# A two-helix minibinder for the UPF0342 protein PRVXT_000759

The binder covers a mostly helical face of PRVXT_000759, a UPF0342 protein from Proteinivoraceae. Phenylalanine, methionine and leucine side chains lie on this surface among glutamines and charged residues, with a short loop at one edge. All structures and binding outcomes here are computed predictions, and none has been measured.

Target sequence: MNVYDYAHKLVKAFKESDDYQQYKEVSEKIKSDSSSVKMLKDFRKKNFELQKLQMQGKEPSQEQMEQIQKLFETISLNKDIETFLMLEQRIGQTMSDIQKIIGDGIKLEFNPLEEEDASSQ

Starting binder: SVIEEAIAEAVRPAMMGLTGLLMDWVKAKRRGDEEGVRRATAGQRELFKTSRKIYAELLRLLAEERARAQ

The predicted pose of the binder on its target:
Amino acid sequence: MNVYDYAHKLVKAFKESDDYQQYKEVSEKIKSDSSSVKMLKDFRKKNFELQKLQMQGKEPSQEQMEQIQKLFETISLNKDIETFLMLEQRIGQTMSDIQKIIGDGIKLEFNPLEEEDASSQ
Amino acid sequence: SVIEEAIAEAVRPAMMGLTGLLMDWVKAKRRGDEEGVRRATAGQRELFKTSRKIYAELLRLLAEERARAQ
Repeated sequence: MNVYDYAHKLVKAFKESDDYQQYKEVSEKIKSDSSSVKMLKDFRKKNFELQKLQMQGKEPSQEQMEQIQKLFETISLNKDIETFLMLEQRIGQTMSDIQKIIGDGIKLEFNPLEEEDASSQ
Repeated sequence: SVIEEAIAEAVRPAMMGLTGLLMDWVKAKRRGDEEGVRRATAGQRELFKTSRKIYAELLRLLAEERARAQ
């Protein structure tokens, strides 16, 4: 069995996990409720706008920080949105853990790329 | 556009990070944990102190794309 066969098996195992199945299930509940969809979209849009500001070297104002906190507090009263976001966090952590296992186990570096000049990364 | 999709993918870790810190903030607030609220708030502010050359370059490319479309 080659490395690509194992990669497909990894994807299959991930998709068969309880977290992923519950994530797909709650996603369908949210899609069927236009109010829930709007709340989640509003939050993601606000979050994205703040990240773009940061990338431009600008800081969100205190007012903008309070706005996203209030928005998040409100949407987290919706149990399906709260569950969806929790599962998204857990799935993201699992993906990060897998990437670390691969990176730690398959080190190709001979000359460290942590040099400031080598910051082509 | 392709460039807009690349920007969204590049910011996904930071968006996930802010969401997690907001979850920590709400949980601390619900249980009356004032230290937890302060830690989560400080974490949110710290997240916004970071900028990356890759993101800046993607934004530059997006601006060029929009200028050509005019």

The binder's first helix runs across the target's Phe43, Asn47, Phe48, Phe72 and Met86. Its second helix meets the target's Gln54, Met55, Met65 and Gln69. Each design mutates the baseline, the best binder so far, and is compared with it.

## The second helix, from target Gln69 to Met55

Q44N, in the second helix, makes predicted binding much weaker. The binder's Gln44 hydrogen-bonds to the target's Gln69, whereas the asparagine variant cannot be placed on the target with confidence. Asparagine is shorter and less suited to a helix, but without a reliable structure the cause remains uncertain.

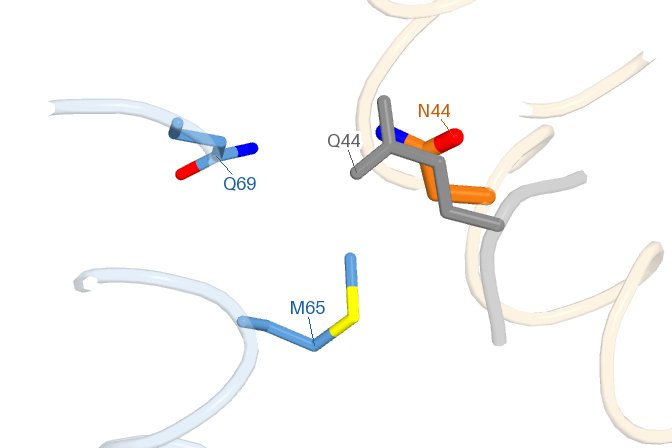
Q44N beside Met65 and Gln69, with the old side chain gray, the new one orange and target residues blue. Dashes in these pictures mark polar contacts in a single prediction; the discussion ignores those that don't recur across predictions.

With T41M, a turn earlier in that helix, predicted binding is about the same. The binder's Thr41 only grazes the target's Gln69, and so does methionine. Extra nonpolar length seems to offer little beside this polar amide.

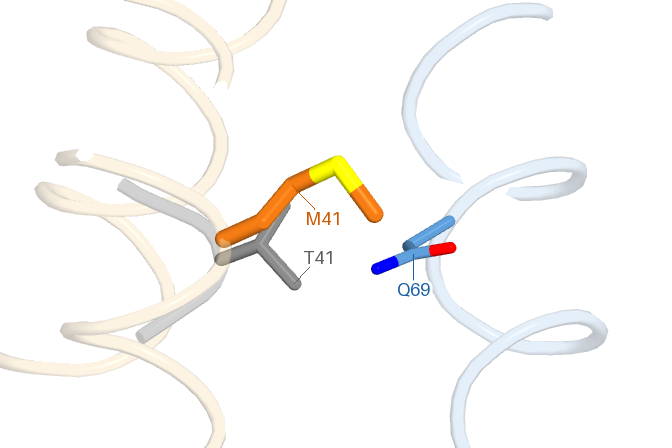
T41M with the target's Gln69.

T41N gives stronger predicted binding. Asparagine turns the glancing contact with the target's Gln69 into a hydrogen bond, and farther along the helix the binder's Ser51 and Arg52 engage the target's Gln54. Pairing amide with amide probably helps seat this helix. T41N enters the baseline.

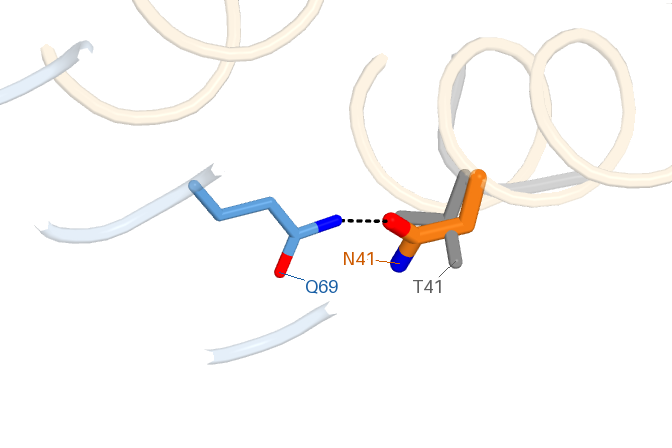
T41N with the target's Gln69.

Together, R45V and L59N leave predicted binding essentially unchanged. In this baseline the binder's Arg45 has no lasting target contact, nor does valine. Near the helix's far end, Leu59 rests on the target's Met55, which the polar asparagine only brushes. New contacts from the binder's Ile7 to the target's Phe48 and Met55 may compensate.

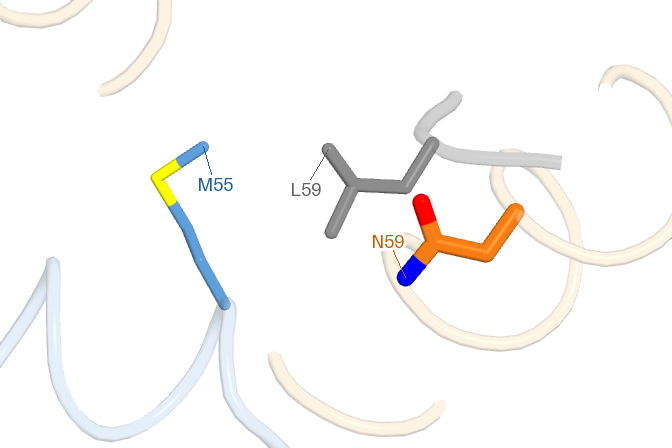
L59N with the target's Met55.

## The first helix and the target's aromatic patches

Predicted binding is weaker with W25Q. Late in the first helix, the binder's Trp25 lies against the target's Gln69 and Glu73, while glutamine makes only faint contact with Gln69. The broad indole ring probably covers these side chains in a way that a slim amide cannot.

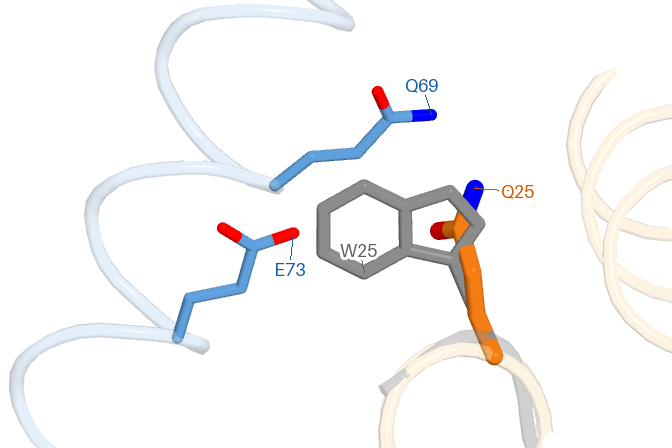
W25Q with the target's Gln69 and Glu73.

E4R, near the binder's N-terminus, leads to much weaker predicted binding. Neither side chain has a steady target contact, so local contacts do not explain the result. The binder's Val11 does lose the target's Phe48, and its Met15 loses a hydrogen bond to the target's Asn47. Reversing the charge may disturb the start of the helix, where an acidic residue is generally favorable.

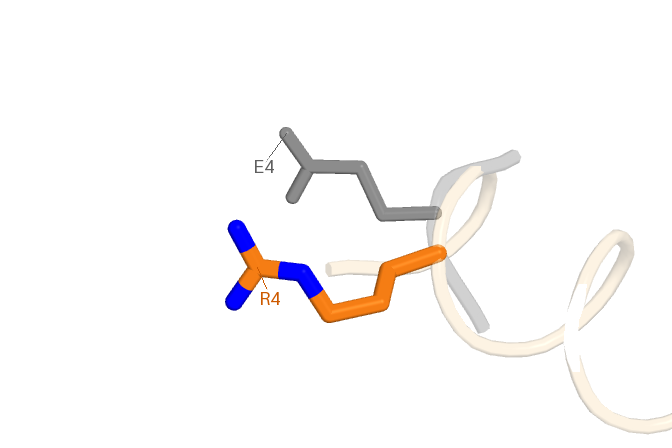
E4R, with the old binder laid onto the new pose and no target residue close enough to draw.

Combining M15N and W25Y makes predicted binding much weaker. Midway along the first helix, the binder's Met15 nestles among the target's Arg44, Asn47, Phe48 and Gln51, with a backbone hydrogen bond to Asn47. Asparagine retains only Gln51. Tyrosine at 25 keeps the target's Gln69 but loses Glu73. Both substitutions shrink the contact surface, and their effects cannot be separated.

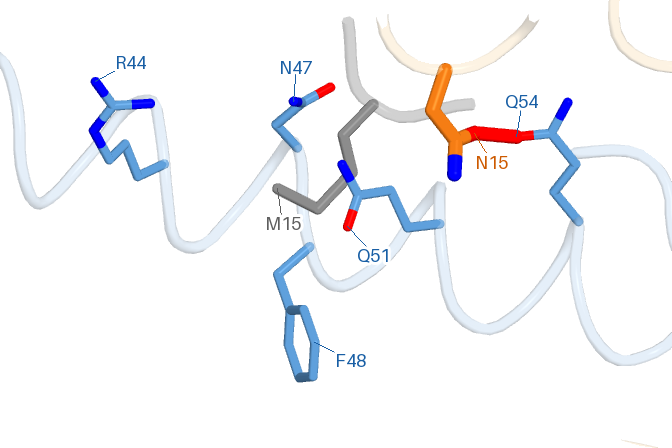
M15N with the target's Arg44, Asn47, Phe48 and Gln51.

For M15T with V26K, predicted binding is far weaker. Threonine at 15 merely skims the target's Asn47 and Gln51. The binder's Val26 sits against the target's Phe72 and Glu73; lysine keeps Phe72, hydrogen-bonds to Ser76 and forms a salt bridge with Glu82. Those new polar contacts do not rescue the pair, though lysine's own effect is unknown.

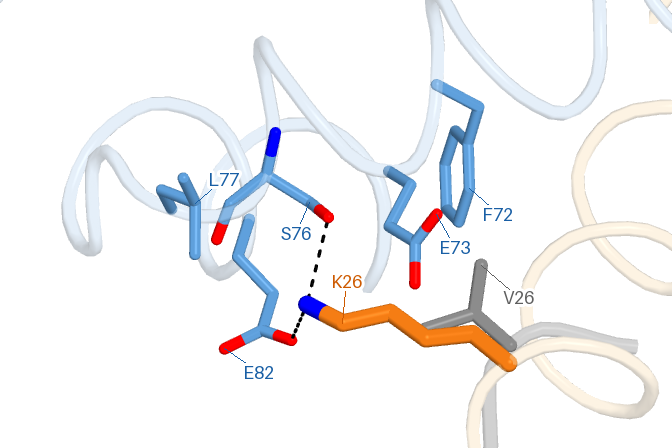
V26K with the target's Phe72, Glu73, Ser76 and Glu82.

On its own, M15S yields much weaker predicted binding. Serine hydrogen-bonds to the target's Gln51 but gives up methionine's contacts with Arg44, Asn47 and Phe48, and the binder's Val11 and Met16 also lose contacts. This single mutation suggests that a long nonpolar side chain at 15 anchors the surrounding stretch of helix.

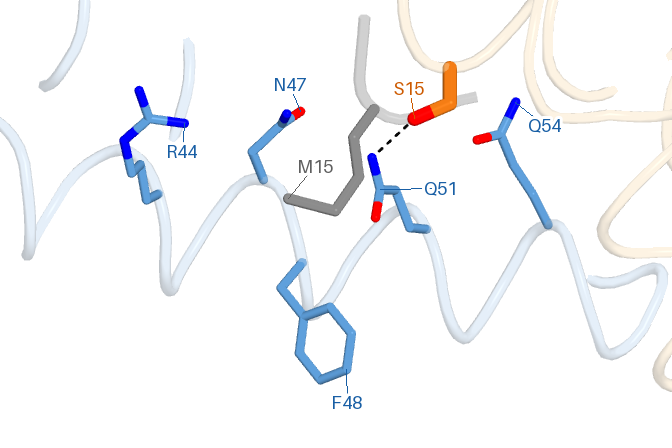
M15S with the target's Arg44, Asn47, Phe48 and Gln51.

The pair M23I and N41E results in weaker predicted binding. The binder's Met23 reaches into a largely nonpolar patch formed by the target's Phe72, Leu85, Met86 and Gln89, while the shorter, branched isoleucine meets only Phe72 and Met86. Glutamate at 41 loses asparagine's hydrogen bond to the target's Gln69. Either loss could be responsible.

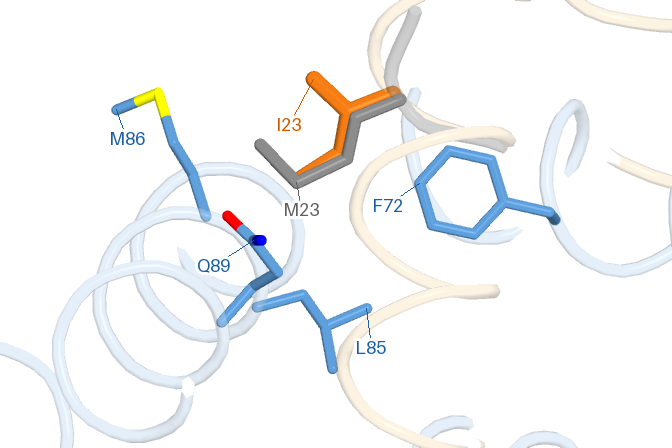
M23I with the target's Phe72, Leu85, Met86 and Gln89.

V26L with S51T makes predicted binding stronger. Leucine, like valine, lies on the target's Phe72 and Glu73, and in the second helix threonine keeps serine's contact with the target's Gln54. The partners are unchanged, so the contacts offer no clear explanation. Each mutation adds a carbon and may fit more snugly, but neither can be credited alone. Both are carried forward.

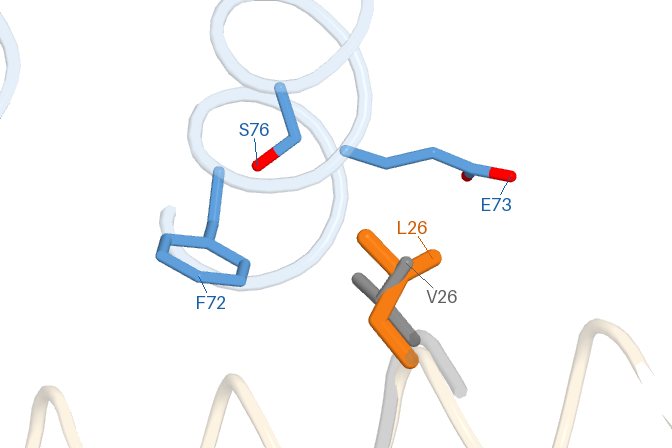
V26L with the target's Phe72, Glu73 and Ser76.

## Around target Gln54, Met65 and the intervening loop

With A14N and Y55I, predicted binding is weaker. Position 14 in the first helix stays marginal, brushing the target's Gln54 instead of Gln51. In the second helix, the binder's Tyr55 hydrogen-bonds to the target's Gln51 and leans on Gln54 and Met55. Isoleucine keeps that packing and adds Gly57, but cannot make the bond. The binder's Met15 also loses its hold on the target's Arg44, so the cost may be spread across both helices.

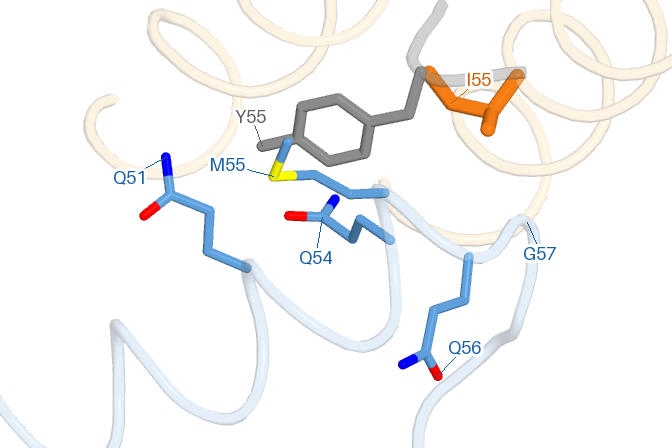
Y55I with the target's Gln51, Gln54, Met55 and Gly57.

Q44I makes no appreciable difference to predicted binding. Isoleucine keeps glutamine's packing against the target's Met65 and drops the hydrogen bond to Gln69. That bond therefore looks dispensable in this baseline, perhaps because the binder's Asn41 now also holds Gln69. Q44N was made before Asn41 was present, so the two results are not directly comparable.

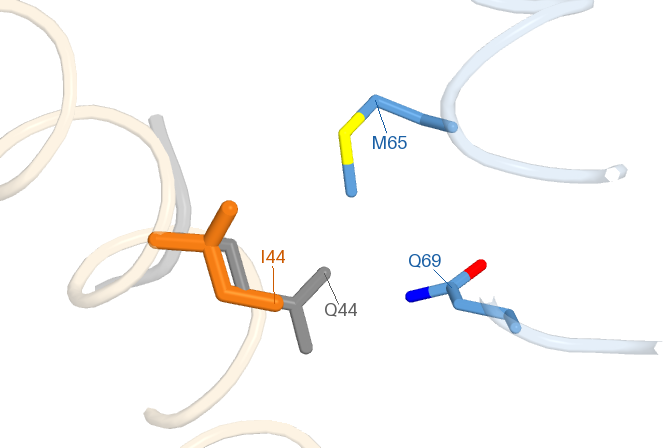
Q44I with the target's Met65 and Gln69.

Predicted binding becomes much weaker with R52Y. The binder's Arg52 stretches from the second helix along the target's Gln54 and loop residues Gly57, Lys58 and Glu59. With tyrosine, no trustworthy arrangement of the complex emerges. A bulky, rigid ring may fit poorly where a flexible chain can follow the loop.

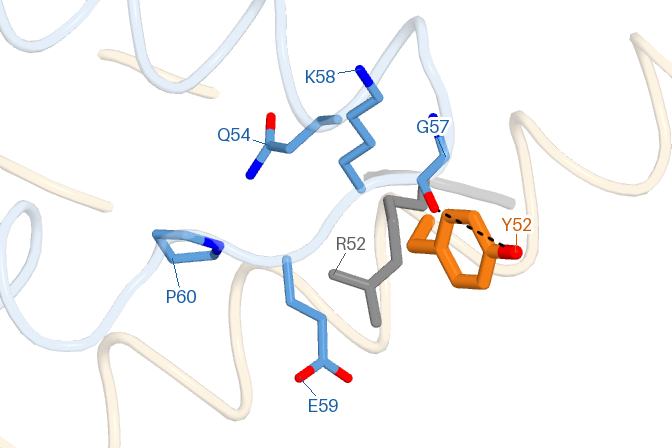
R52Y with the target's Gln54 and the loop from Gly57 to Pro60.

T51N gives weaker predicted binding. The binder's Thr51 sits against the target's Gln54, which asparagine scarcely reaches, and a new salt bridge between the binder's Arg52 and the target's Glu59 does not make up the difference. Serine and threonine both maintain the Gln54 contact, suggesting that a compact hydroxyl side chain suits this spot.

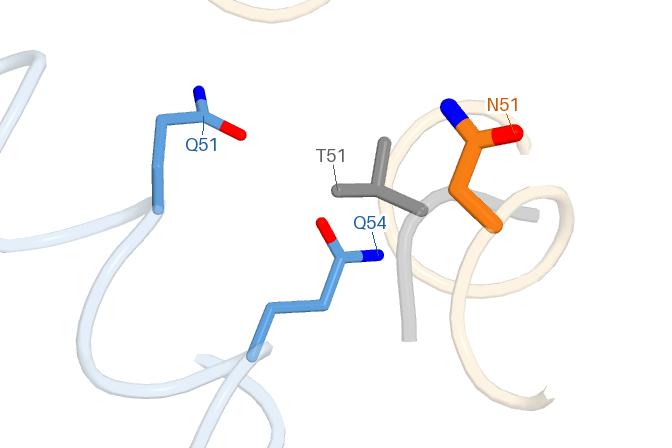
T51N with the target's Gln51 and Gln54.

## The first helix and the second helix's contacts at the loop edge

P13A, in the first helix, produces stronger predicted binding. Neither residue touches the target steadily, so the effect is probably indirect. Proline lacks the backbone NH needed for helical hydrogen bonding, and alanine may steady the segment carrying the binder's Val11, Met15 and Met16. The binder's Arg45 also comes to rest on the target's Met65. P13A joins the baseline.

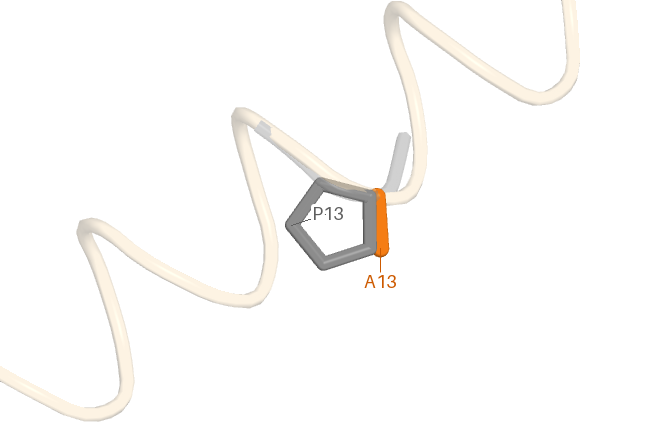
P13A, with no target residue close enough to draw.

After R52S, predicted binding is about level. Serine abandons arginine's contacts with the target's loop but hydrogen-bonds to Gln54, as the binder's Thr51 now does too. The loop contacts appear replaceable, which suggests that tyrosine's problem is its shape rather than the missing positive charge.

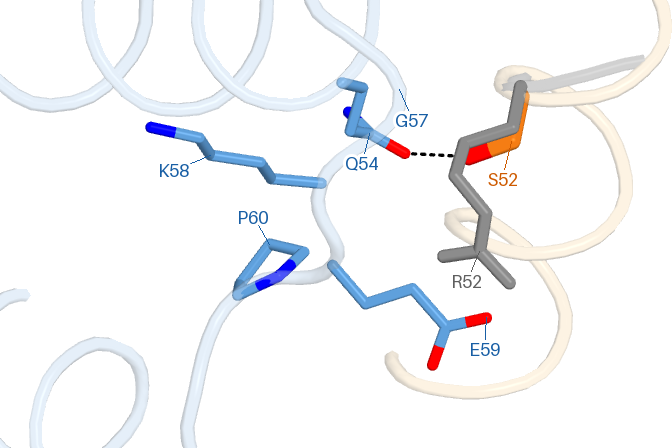
R52S with the target's Gln54 and the loop from Gly57 to Pro60.

M15Q with L22W leaves predicted binding much weaker. Glutamine is close to methionine in length but polar, and contacts only the target's Asn47. Also in the first helix, Leu22 fits among the target's Phe43, Ile68, Gln69 and Phe72, and the larger tryptophan trades Gln69 for Asn47. The result agrees with the other Met15 replacements, although crowding at 22 could contribute.

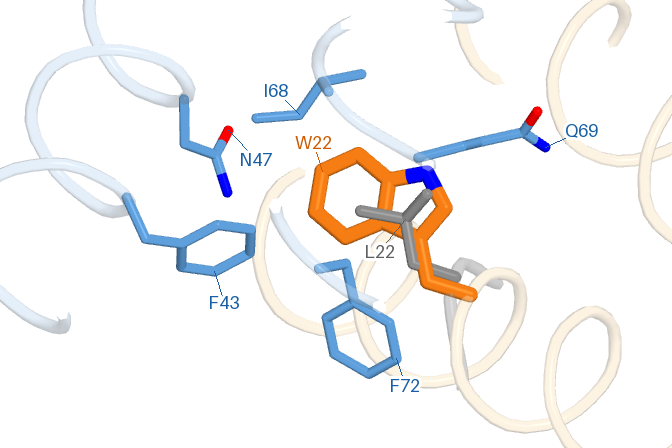
L22W with the target's Phe43, Asn47, Ile68, Gln69 and Phe72.

L59V has little effect on predicted binding. Valine rests on the target's Met55 just as leucine does. Taken with the design containing L59N, this suggests that the far end of the second helix is tolerant.

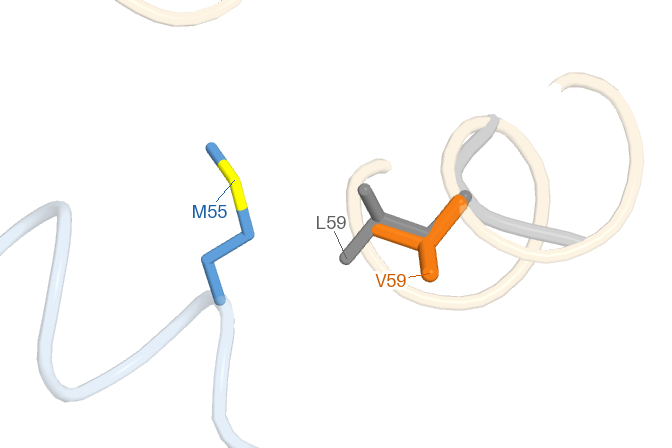
L59V with the target's Met55.

## The resulting complex

The best design carries P13A, V26L, T41N and S51T. Its predicted binding is much stronger than that of the starting binder, and its interface is modelled with confidence.

Final binder: SVIEEAIAEAVRAAMMGLTGLLMDWLKAKRRGDEEGVRRANAGQRELFKTTRKIYAELLRLLAEERARAQ

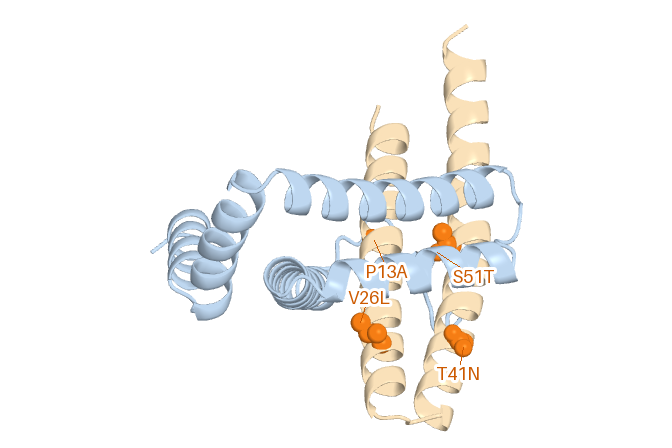
The whole final complex, with the target pale blue, the binder pale orange and the side chains that differ from the start as orange spheres.

## What the target wants from a binder

The predictions favor a well-formed first helix with a largely nonpolar face. Binder Met15 is the clearest anchor, filling the space beside the target's Asn47 and Phe48. Binder Leu22, Met23 and Leu26 surround the target's Phe72, though none was changed alone. A broad ring at binder position 25 is preferred over the target's Gln69 and Glu73.

On the second helix, the predictions favor asparagine at 41 to pair with the target's Gln69 and a compact residue such as threonine at 51 against the target's Gln54. Tyrosine at 55, which bonds to the target's Gln51, is best kept. There is more freedom at binder positions 45 and 59, while 44 accepts isoleucine and 52 accepts serine.

The modelled results argue against polar replacements for Met15, glutamine at 25, asparagine at 44 or 51, and tyrosine at 52. Binder residues outside the interface matter too: alanine is favored over proline at 13, and glutamate over arginine at 4.